# Side-chain changes in a minibinder designed against molybdopterin synthase catalytic subunit 1

The surface that the binder covered on molybdopterin synthase catalytic subunit 1 consisted of an exposed β-strand and the helices and loops around it. The strand offered backbone hydrogen bonds, while its surroundings mixed hydrophobic patches with charged side chains. All structures and binding effects described here were inferred by computation, not observed in experiments.

Target sequence: MPPRSESTCALVALREAPLSVDEVLDAVRDPASGAVVVFIGVVRDHDHGVGVNALDYSAHPSALDRLQEVCASVGARTPGVRLAAVHRIGALTVGDLAVVVAASAPHRGEAFAAARDLIDTLKAEVPIWKHQGFADGSTEWVGLP

Starting binder sequence, 75 residues: SEYEVVLAPFDPDLAVYMVVFDEDGDVYYEEPFEDERGERYARLRRVRDPATRELARRAMARERELFLELRRALQ

Co-folded model of the target and the binder:
């Protein structure tokens, strides 16, 4: 008798340290699941333009509470899944993980739908902003509205 | 069947990868898509090459260097 209904959002965090895909996968592990889907956002190289020095994420003080609310809302829309979402805060360079989202479910279609819903809703509703640093010392603010 | 991914605005700073852990072990990577109005989006496309799929699985929990290697293999 697996108790799936009470552990929908197994891990929700903002981290100043490098993210671990293994941690997120462990959080959503469930013997009743037939599938796990993981979405990973990785800082990309902007070849042949202004050199990329840093991507910096900052979060509104309410961001963790909002991410928890978003996760709960997605869980309500996708019964029977277990969810995890972690977002990196602070300075990142090319190849660093900015965000890791995972869902476990009985079947991969359900896991995919839940994981996609979570990453999309996170990007739309959680107040995390990124700052692009360029080699010439200029900065540009890019936010998740 | 093929996953139909709702298109989202392309993020110039983040590459998106997806790994499905089930009996098929599918791996997807984002592919830029431009519509007829010039708007750029991202959609997920399945990795078909077995060696690249295995590299992607290893990179998901590994060092930054493996992930950069994966990105080059997908170009």

In the starting model, the binder's second strand paired with the target from Val36 to Arg44. Binder aspartates formed salt bridges with target Arg108 at one end and target Lys123 and Lys130 at the other. Each trial was made from, and compared with, the best design up to that point, called the parent sequence.

1. Ala8→Asp was predicted to diminish binding sharply and was not kept. Ala8 lay in a binder loop without any persistent target contact, yet the aspartate variant could not be placed reliably on the target. The new charge may have disturbed the loop, but the contacts did not explain the loss.

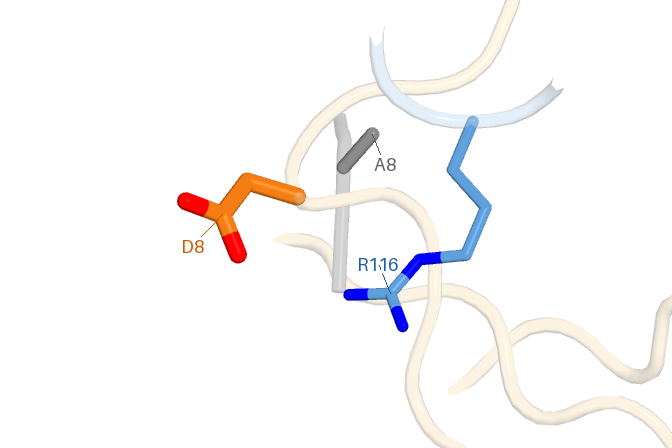
Binder Ala8→Asp, with the old side chain in gray, the new one in orange and target Arg116 in blue. Only one of the repeated predictions is pictured each time, with dashes for its possible hydrogen bonds; the text follows the consensus of the predictions, so the two can differ.

2. Asp13→Trp scored level with the parent sequence, which was retained. In its binder loop, the aspartate had formed a salt bridge with target Lys130 and hydrogen bonds with His46 and Gln132. Tryptophan kept the bond to Gln132 and the backbone pairing with target Arg44, and lay against target Val52 and Val142. This packing may have offset the lost polar contacts.

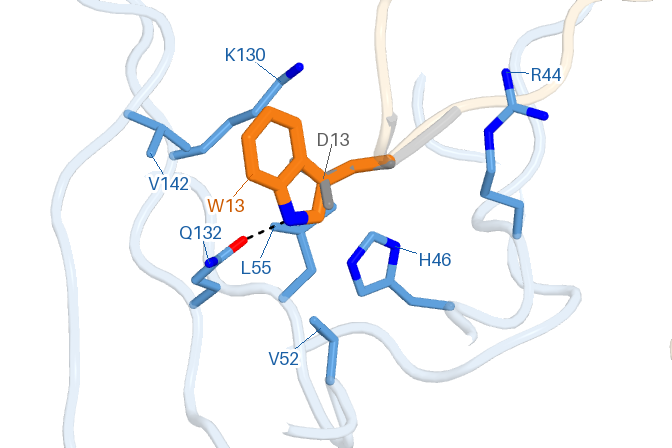
Binder Asp13→Trp among target Arg44, His46, Val52, Lys130, Gln132 and Val142.

3. Val20→Gly was predicted to boost binding and was carried forward. Valine, on the binder's second strand, had rested against target Val37 and Arg108, whereas glycine only grazed Val36, Val37 and Phe112. The binder shifted: its Phe10 moved from target Arg44 to Phe39 and Lys123, and its Tyr17 settled against target Ile40, although backbone hydrogen bonds from binder Val6 and Asp11 were lost. The benefit plausibly came from this repositioning.

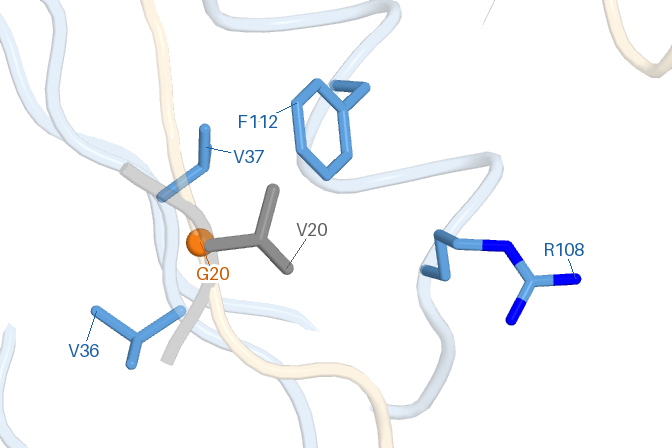
Binder Val20→Gly beside target Val36, Val37, Arg108 and Phe112.

4. Leu68→Glu scored far below the parent sequence and was discarded. Leucine in the binder's second helix had touched target Val42, but glutamate found no lasting partner, as might be expected of a charge facing a nonpolar side chain. Further away, binder Glu23 lost its contacts with target His107, suggesting a disturbance that spread along the interface.

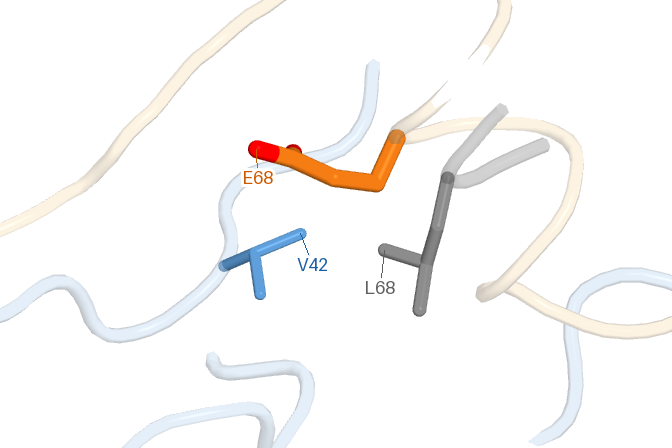
Binder Leu68→Glu with target Val42.

5. Glu23→Asp was expected to hurt binding severely, so glutamate stayed. From the loop after the binder's second strand, it had paired with the backbone of target Gly34 and hydrogen-bonded to His107 and the backbone of Arg108. The aspartate variant had no dependable bound arrangement. Since the charge was unchanged, the shorter reach or different backbone preferences of aspartate were likely causes.

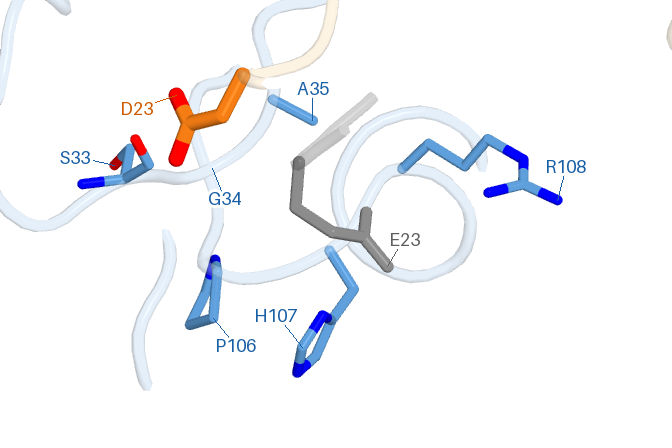
Binder Glu23→Asp near target Gly34, Pro106, His107 and Arg108.

6. Phe67→Leu was predicted to diminish binding greatly and was rejected. The ring had extended from the binder's second helix across target Val21, Leu25, Val38 and Ile40. Leucine reached Val21 and Ile40 but left the others, and binder Tyr3 also parted from target Phe112. Hydrophobic character alone seemed insufficient for a patch this broad.

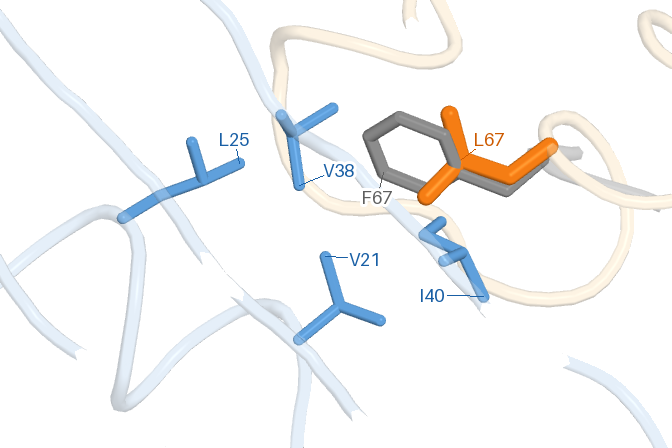
Binder Phe67→Leu with target Val21, Leu25, Val38 and Ile40.

7. Leu7→Trp/Asp13→Thr/Tyr28→Val scored far below the parent sequence, and none of these changes was kept. Binder Leu7, in a loop, had leaned on target Arg116, and Asp13 had engaged target His46, Lys130 and Gln132. Tyr28, on the binder's third strand, had contacted target Arg108 and Phe112. The variant's position on the target was uncertain, and the loss could not be assigned to any single change.

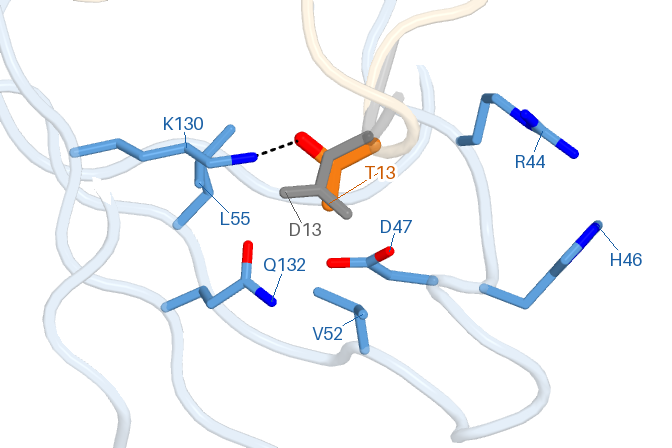
Binder Asp13→Thr among target Arg44, His46, Leu55, Lys130 and Gln132.

8. Arg64→Pro was expected to help binding and entered the parent sequence. Arginine, in the binder's second helix, had hydrogen-bonded to the backbone of target Gly95 and touched Leu97. Proline sat against target Asp22 instead. Proline is often accommodated near the start of a helix, so its rigidity may have steadied this segment against the target.

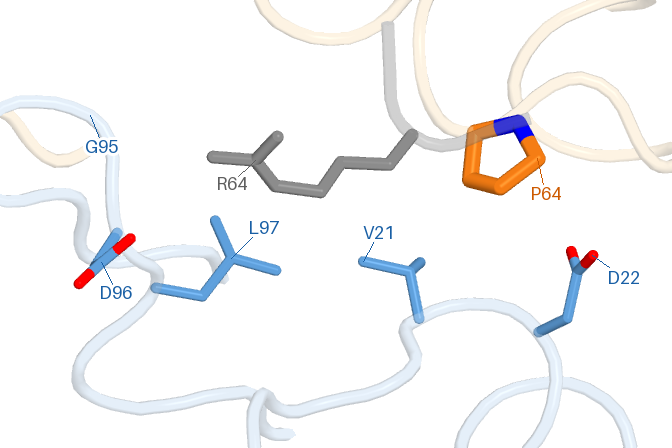
Binder Arg64→Pro with target Val21, Asp22, Gly95 and Leu97.

9. Phe21→Leu/Met60→Phe/Arg62→Gly scored above the parent sequence, and all three changes were adopted. Binder position 21 kept its strand pairing with target Val36. In the binder's first helix, Phe60 retained methionine's contacts with target Leu25 and Val36 and added Val38, while losing a backbone hydrogen bond to Arg29. Glycine at loop position 62 removed both a salt bridge with target Asp26 and a possible repulsion from target Arg29. Fuller packing and relief of that repulsion could each have contributed, but their effects were not separated.

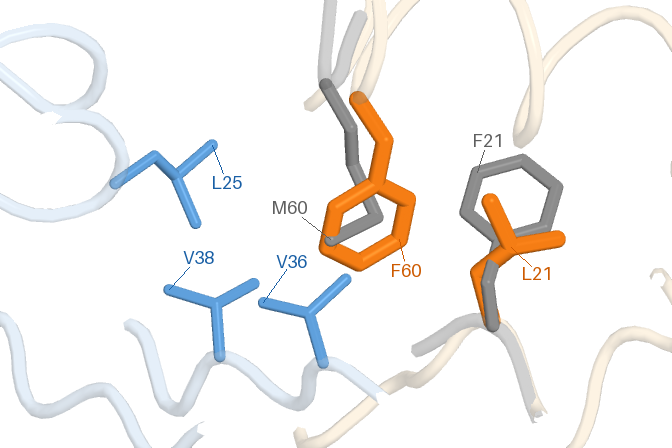
Binder Met60→Phe and Phe21→Leu beside target Leu25, Val36 and Val38.

10. Tyr28→Ala was predicted to diminish binding and was set aside. From the binder's third strand, tyrosine had covered target Arg108 and Phe112, whereas alanine reached only Phe112. Binder Arg46 also came close to target Arg108. The ring therefore appeared to supply packing and perhaps to keep these positive charges apart.

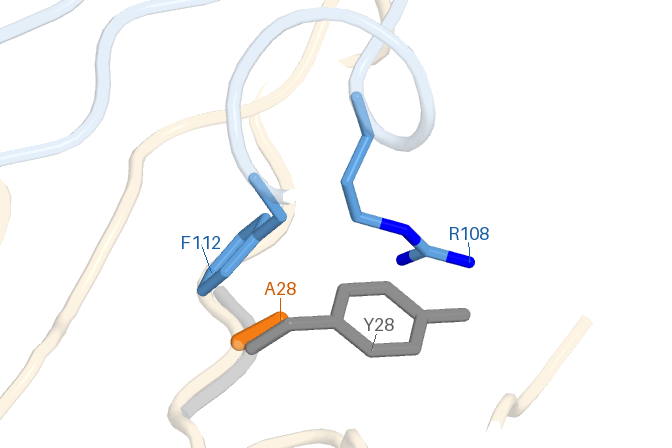
Binder Tyr28→Ala with target Arg108 and Phe112.

11. Leu14→Glu left predicted binding essentially unchanged and was not taken up. Leucine, at the start of the binder's second strand, had made nonpolar contacts with target Val42, Val43 and Ala98. Glutamate instead formed a salt bridge with target Lys123, a hydrogen bond with Tyr57 and a backbone hydrogen bond with Arg44. The site apparently offered comparable partners for either chemistry.

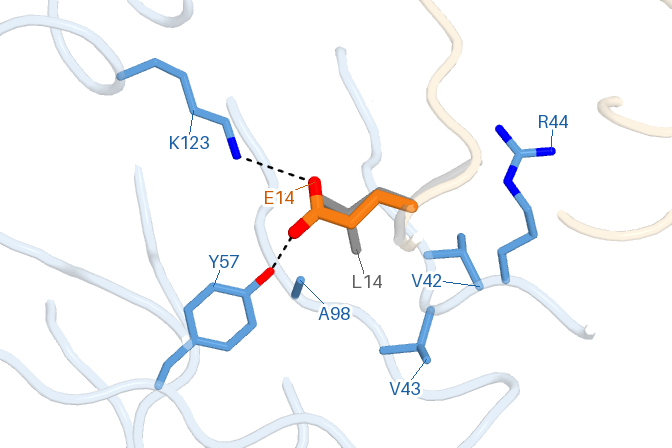
Binder Leu14→Glu among target Val42, Val43, Arg44, Tyr57, Ala98 and Lys123.

12. Asp13→Asn was expected neither to help nor to hurt, and aspartate remained. The amide replaced the salt bridge to target Lys130 with hydrogen bonds to Lys130 and Gln132, touched Leu55, and preserved the backbone pairing with Arg44. Together with the tryptophan variant, this suggested that the binder did not need a negative charge at this loop position.

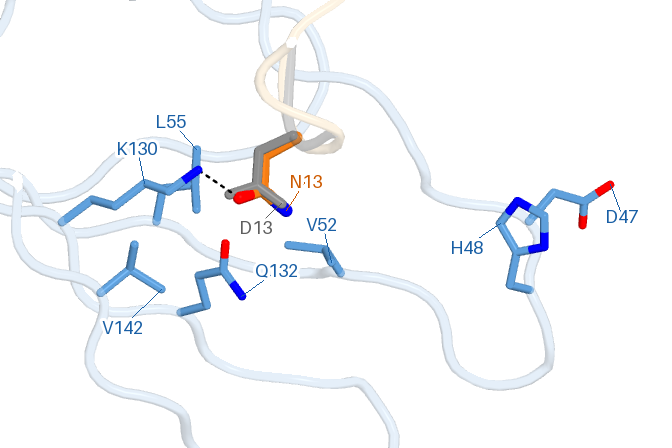
Binder Asp13→Asn near target Leu55, Lys130 and Gln132.

13. Phe60→His scored below the parent sequence and was dropped. Phenylalanine in the binder's first helix had spanned target Leu25, Val36 and Val38, but histidine held only Leu25. The smaller, more polar ring was probably a poorer match for these aliphatic side chains. This supported a role for Phe60 without establishing its advantage over the original methionine.

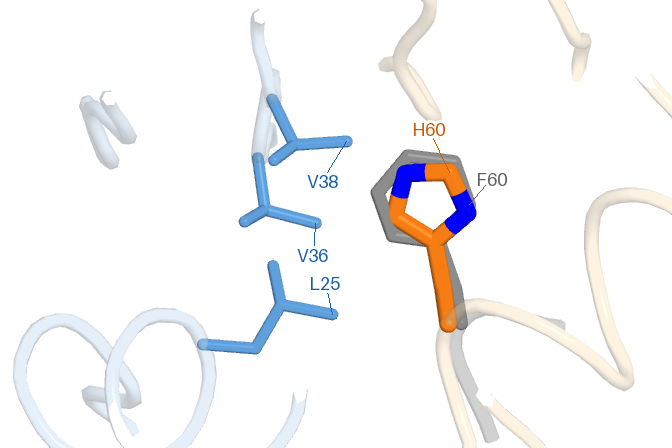
Binder Phe60→His beside target Leu25, Val36 and Val38.

14. Leu14→Ile/Gly20→Leu/Tyr29→Trp scored about the same as the parent sequence and did not replace it. Binder Ile14 stayed against target Val42 and Val43, exchanging Ala98 for Gly41. Leu20 gained packing with target Val37, Arg108 and Phe112, while Trp29, on the binder's third strand, lost tyrosine's marginal contact with Phe112. Opposing effects may have cancelled, but the accommodation of leucine argued against a simple size limit at position 20.

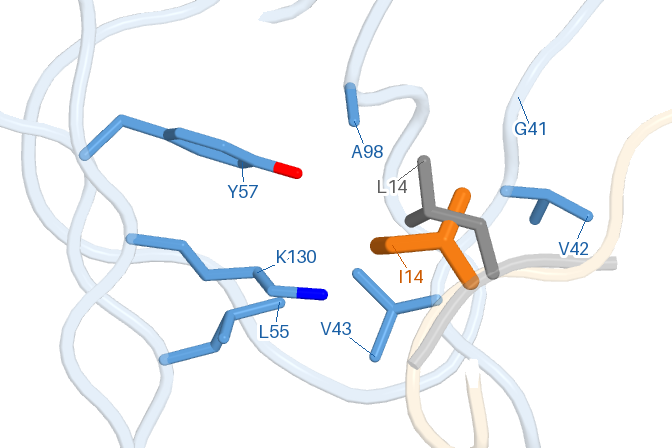
Binder Leu14→Ile with target Gly41, Val42, Val43 and Ala98.

15. Thr52→Ile had no appreciable effect on predicted binding and was not retained. Neither side chain at this position in the binder's first helix made sustained contact with the target. Replacing a hydroxyl group with more hydrocarbon thus appeared to offer nothing to the interface.

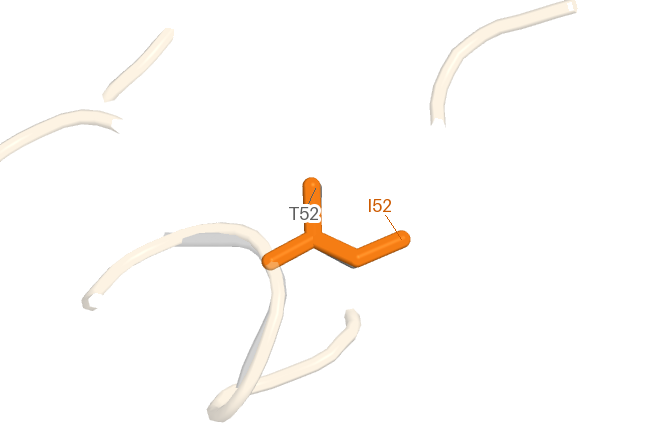
Binder Thr52→Ile, with no target residue near enough to be drawn.

16. Asp11→Asn/Leu21→Tyr/Phe60→Leu was expected to hurt binding greatly, and the parent sequence stood. Binder Asp11 had formed a salt bridge from its loop to target Lys130, Leu21 had paired with the backbone of target Val36, and Phe60 had covered target Leu25, Val36 and Val38. No reliable complex emerged for the variant. Lost charge, crowding by tyrosine and reduced hydrophobic coverage were all possible causes.

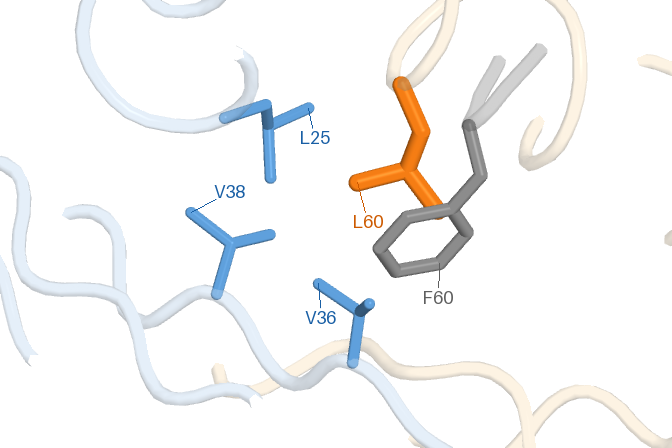
Binder Phe60→Leu with target Leu25, Val36 and Val38.

17. Val16→Ala scored on a par with the parent sequence, so valine was left in place. Both side chains met target Phe39 from the binder's second strand, and in the variant binder Asp13 gained packing against target Gln132. A methyl group seemed enough to maintain contact with the aromatic ring.

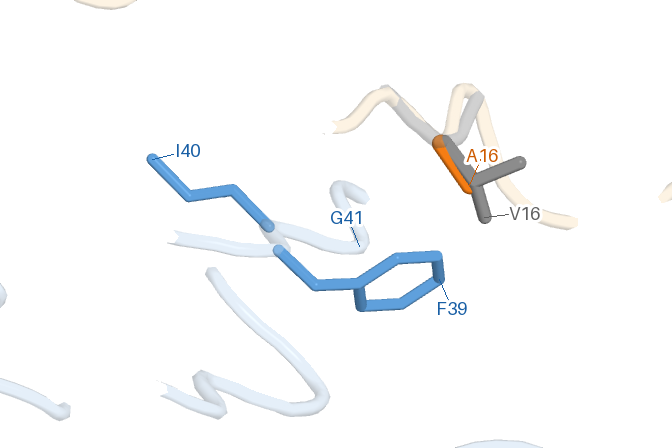
Binder Val16→Ala beside target Phe39, Ile40 and Gly41.

18. Val6→Lys was predicted to boost binding and joined the parent sequence. Valine on the binder's first strand had no stable target contact, and lysine only brushed target Asp120. Elsewhere, binder Leu14 lost its packing with target Val42. A loose attraction between opposite charges may have helped, but no salt bridge was modelled and the contacts left the gain largely unexplained.

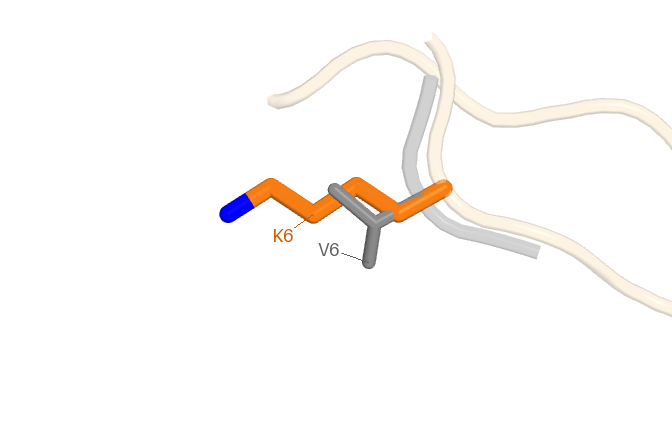
Binder Val6→Lys, with no target residue close enough to appear.

19. Gly20→Ala was predicted to be neutral for binding, and glycine was kept. The added methyl group turned glancing contacts with target Val37 and Phe112 into closer packing, and binder Glu30 also met Phe112. As alanine was tolerated here and leucine in combination, the earlier disadvantage of valine may have reflected its β-branched shape or the different sequence around it.

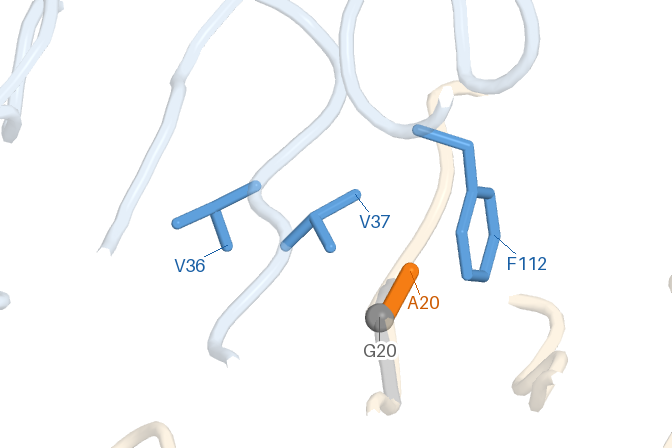
Binder Gly20→Ala with target Val36, Val37 and Phe112.

The best design of the series came from trial 18 and carried Val6→Lys/Val20→Gly/Phe21→Leu/Met60→Phe/Arg62→Gly/Arg64→Pro. It scored far above the starting design, and its interface was modelled with confidence.

Final binder sequence: SEYEVKLAPFDPDLAVYMVGLDEDGDVYYEEPFEDERGERYARLRRVRDPATRELARRAFAGEPELFLELRRALQ

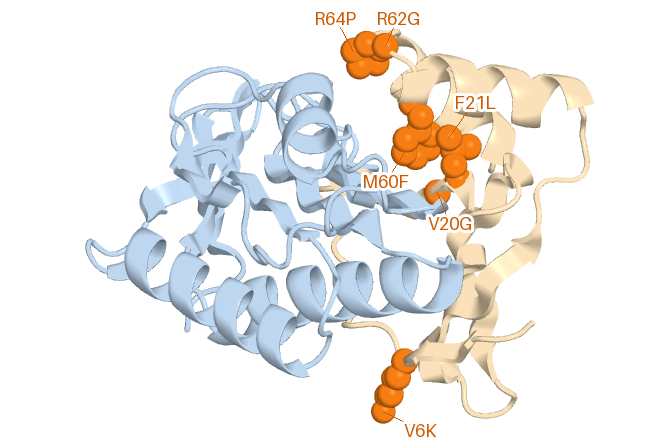
The final complex, with the target in pale blue, the binder in pale orange and side chains that differ from the start as orange spheres.

Overall, the predictions favored a binder that paired its backbone along target Gly34 to Arg44 and covered the hydrophobic surfaces on either side with aromatic rings. Phenylalanine was preferred at binder positions 60 and 67, over the patch formed by target Val21, Leu25, Val36, Val38 and Ile40. Tyrosine was preferred at binder position 28, against target Arg108 and Phe112. The predictions also favored glutamate at binder position 23, reaching target His107 and Arg108, as well as proline at 64, glycine or alanine at 20 and, for less clear reasons, lysine at 6.

Binder position 13 accepted aspartate, asparagine or tryptophan, position 14 leucine or glutamate, and position 16 valine or alanine. The choices to avoid in the binder, on these predictions, were aspartate at 8 or 23, valine at 20, glutamate in place of Leu68, and smaller or more polar replacements for the rings at 28, 60 and 67.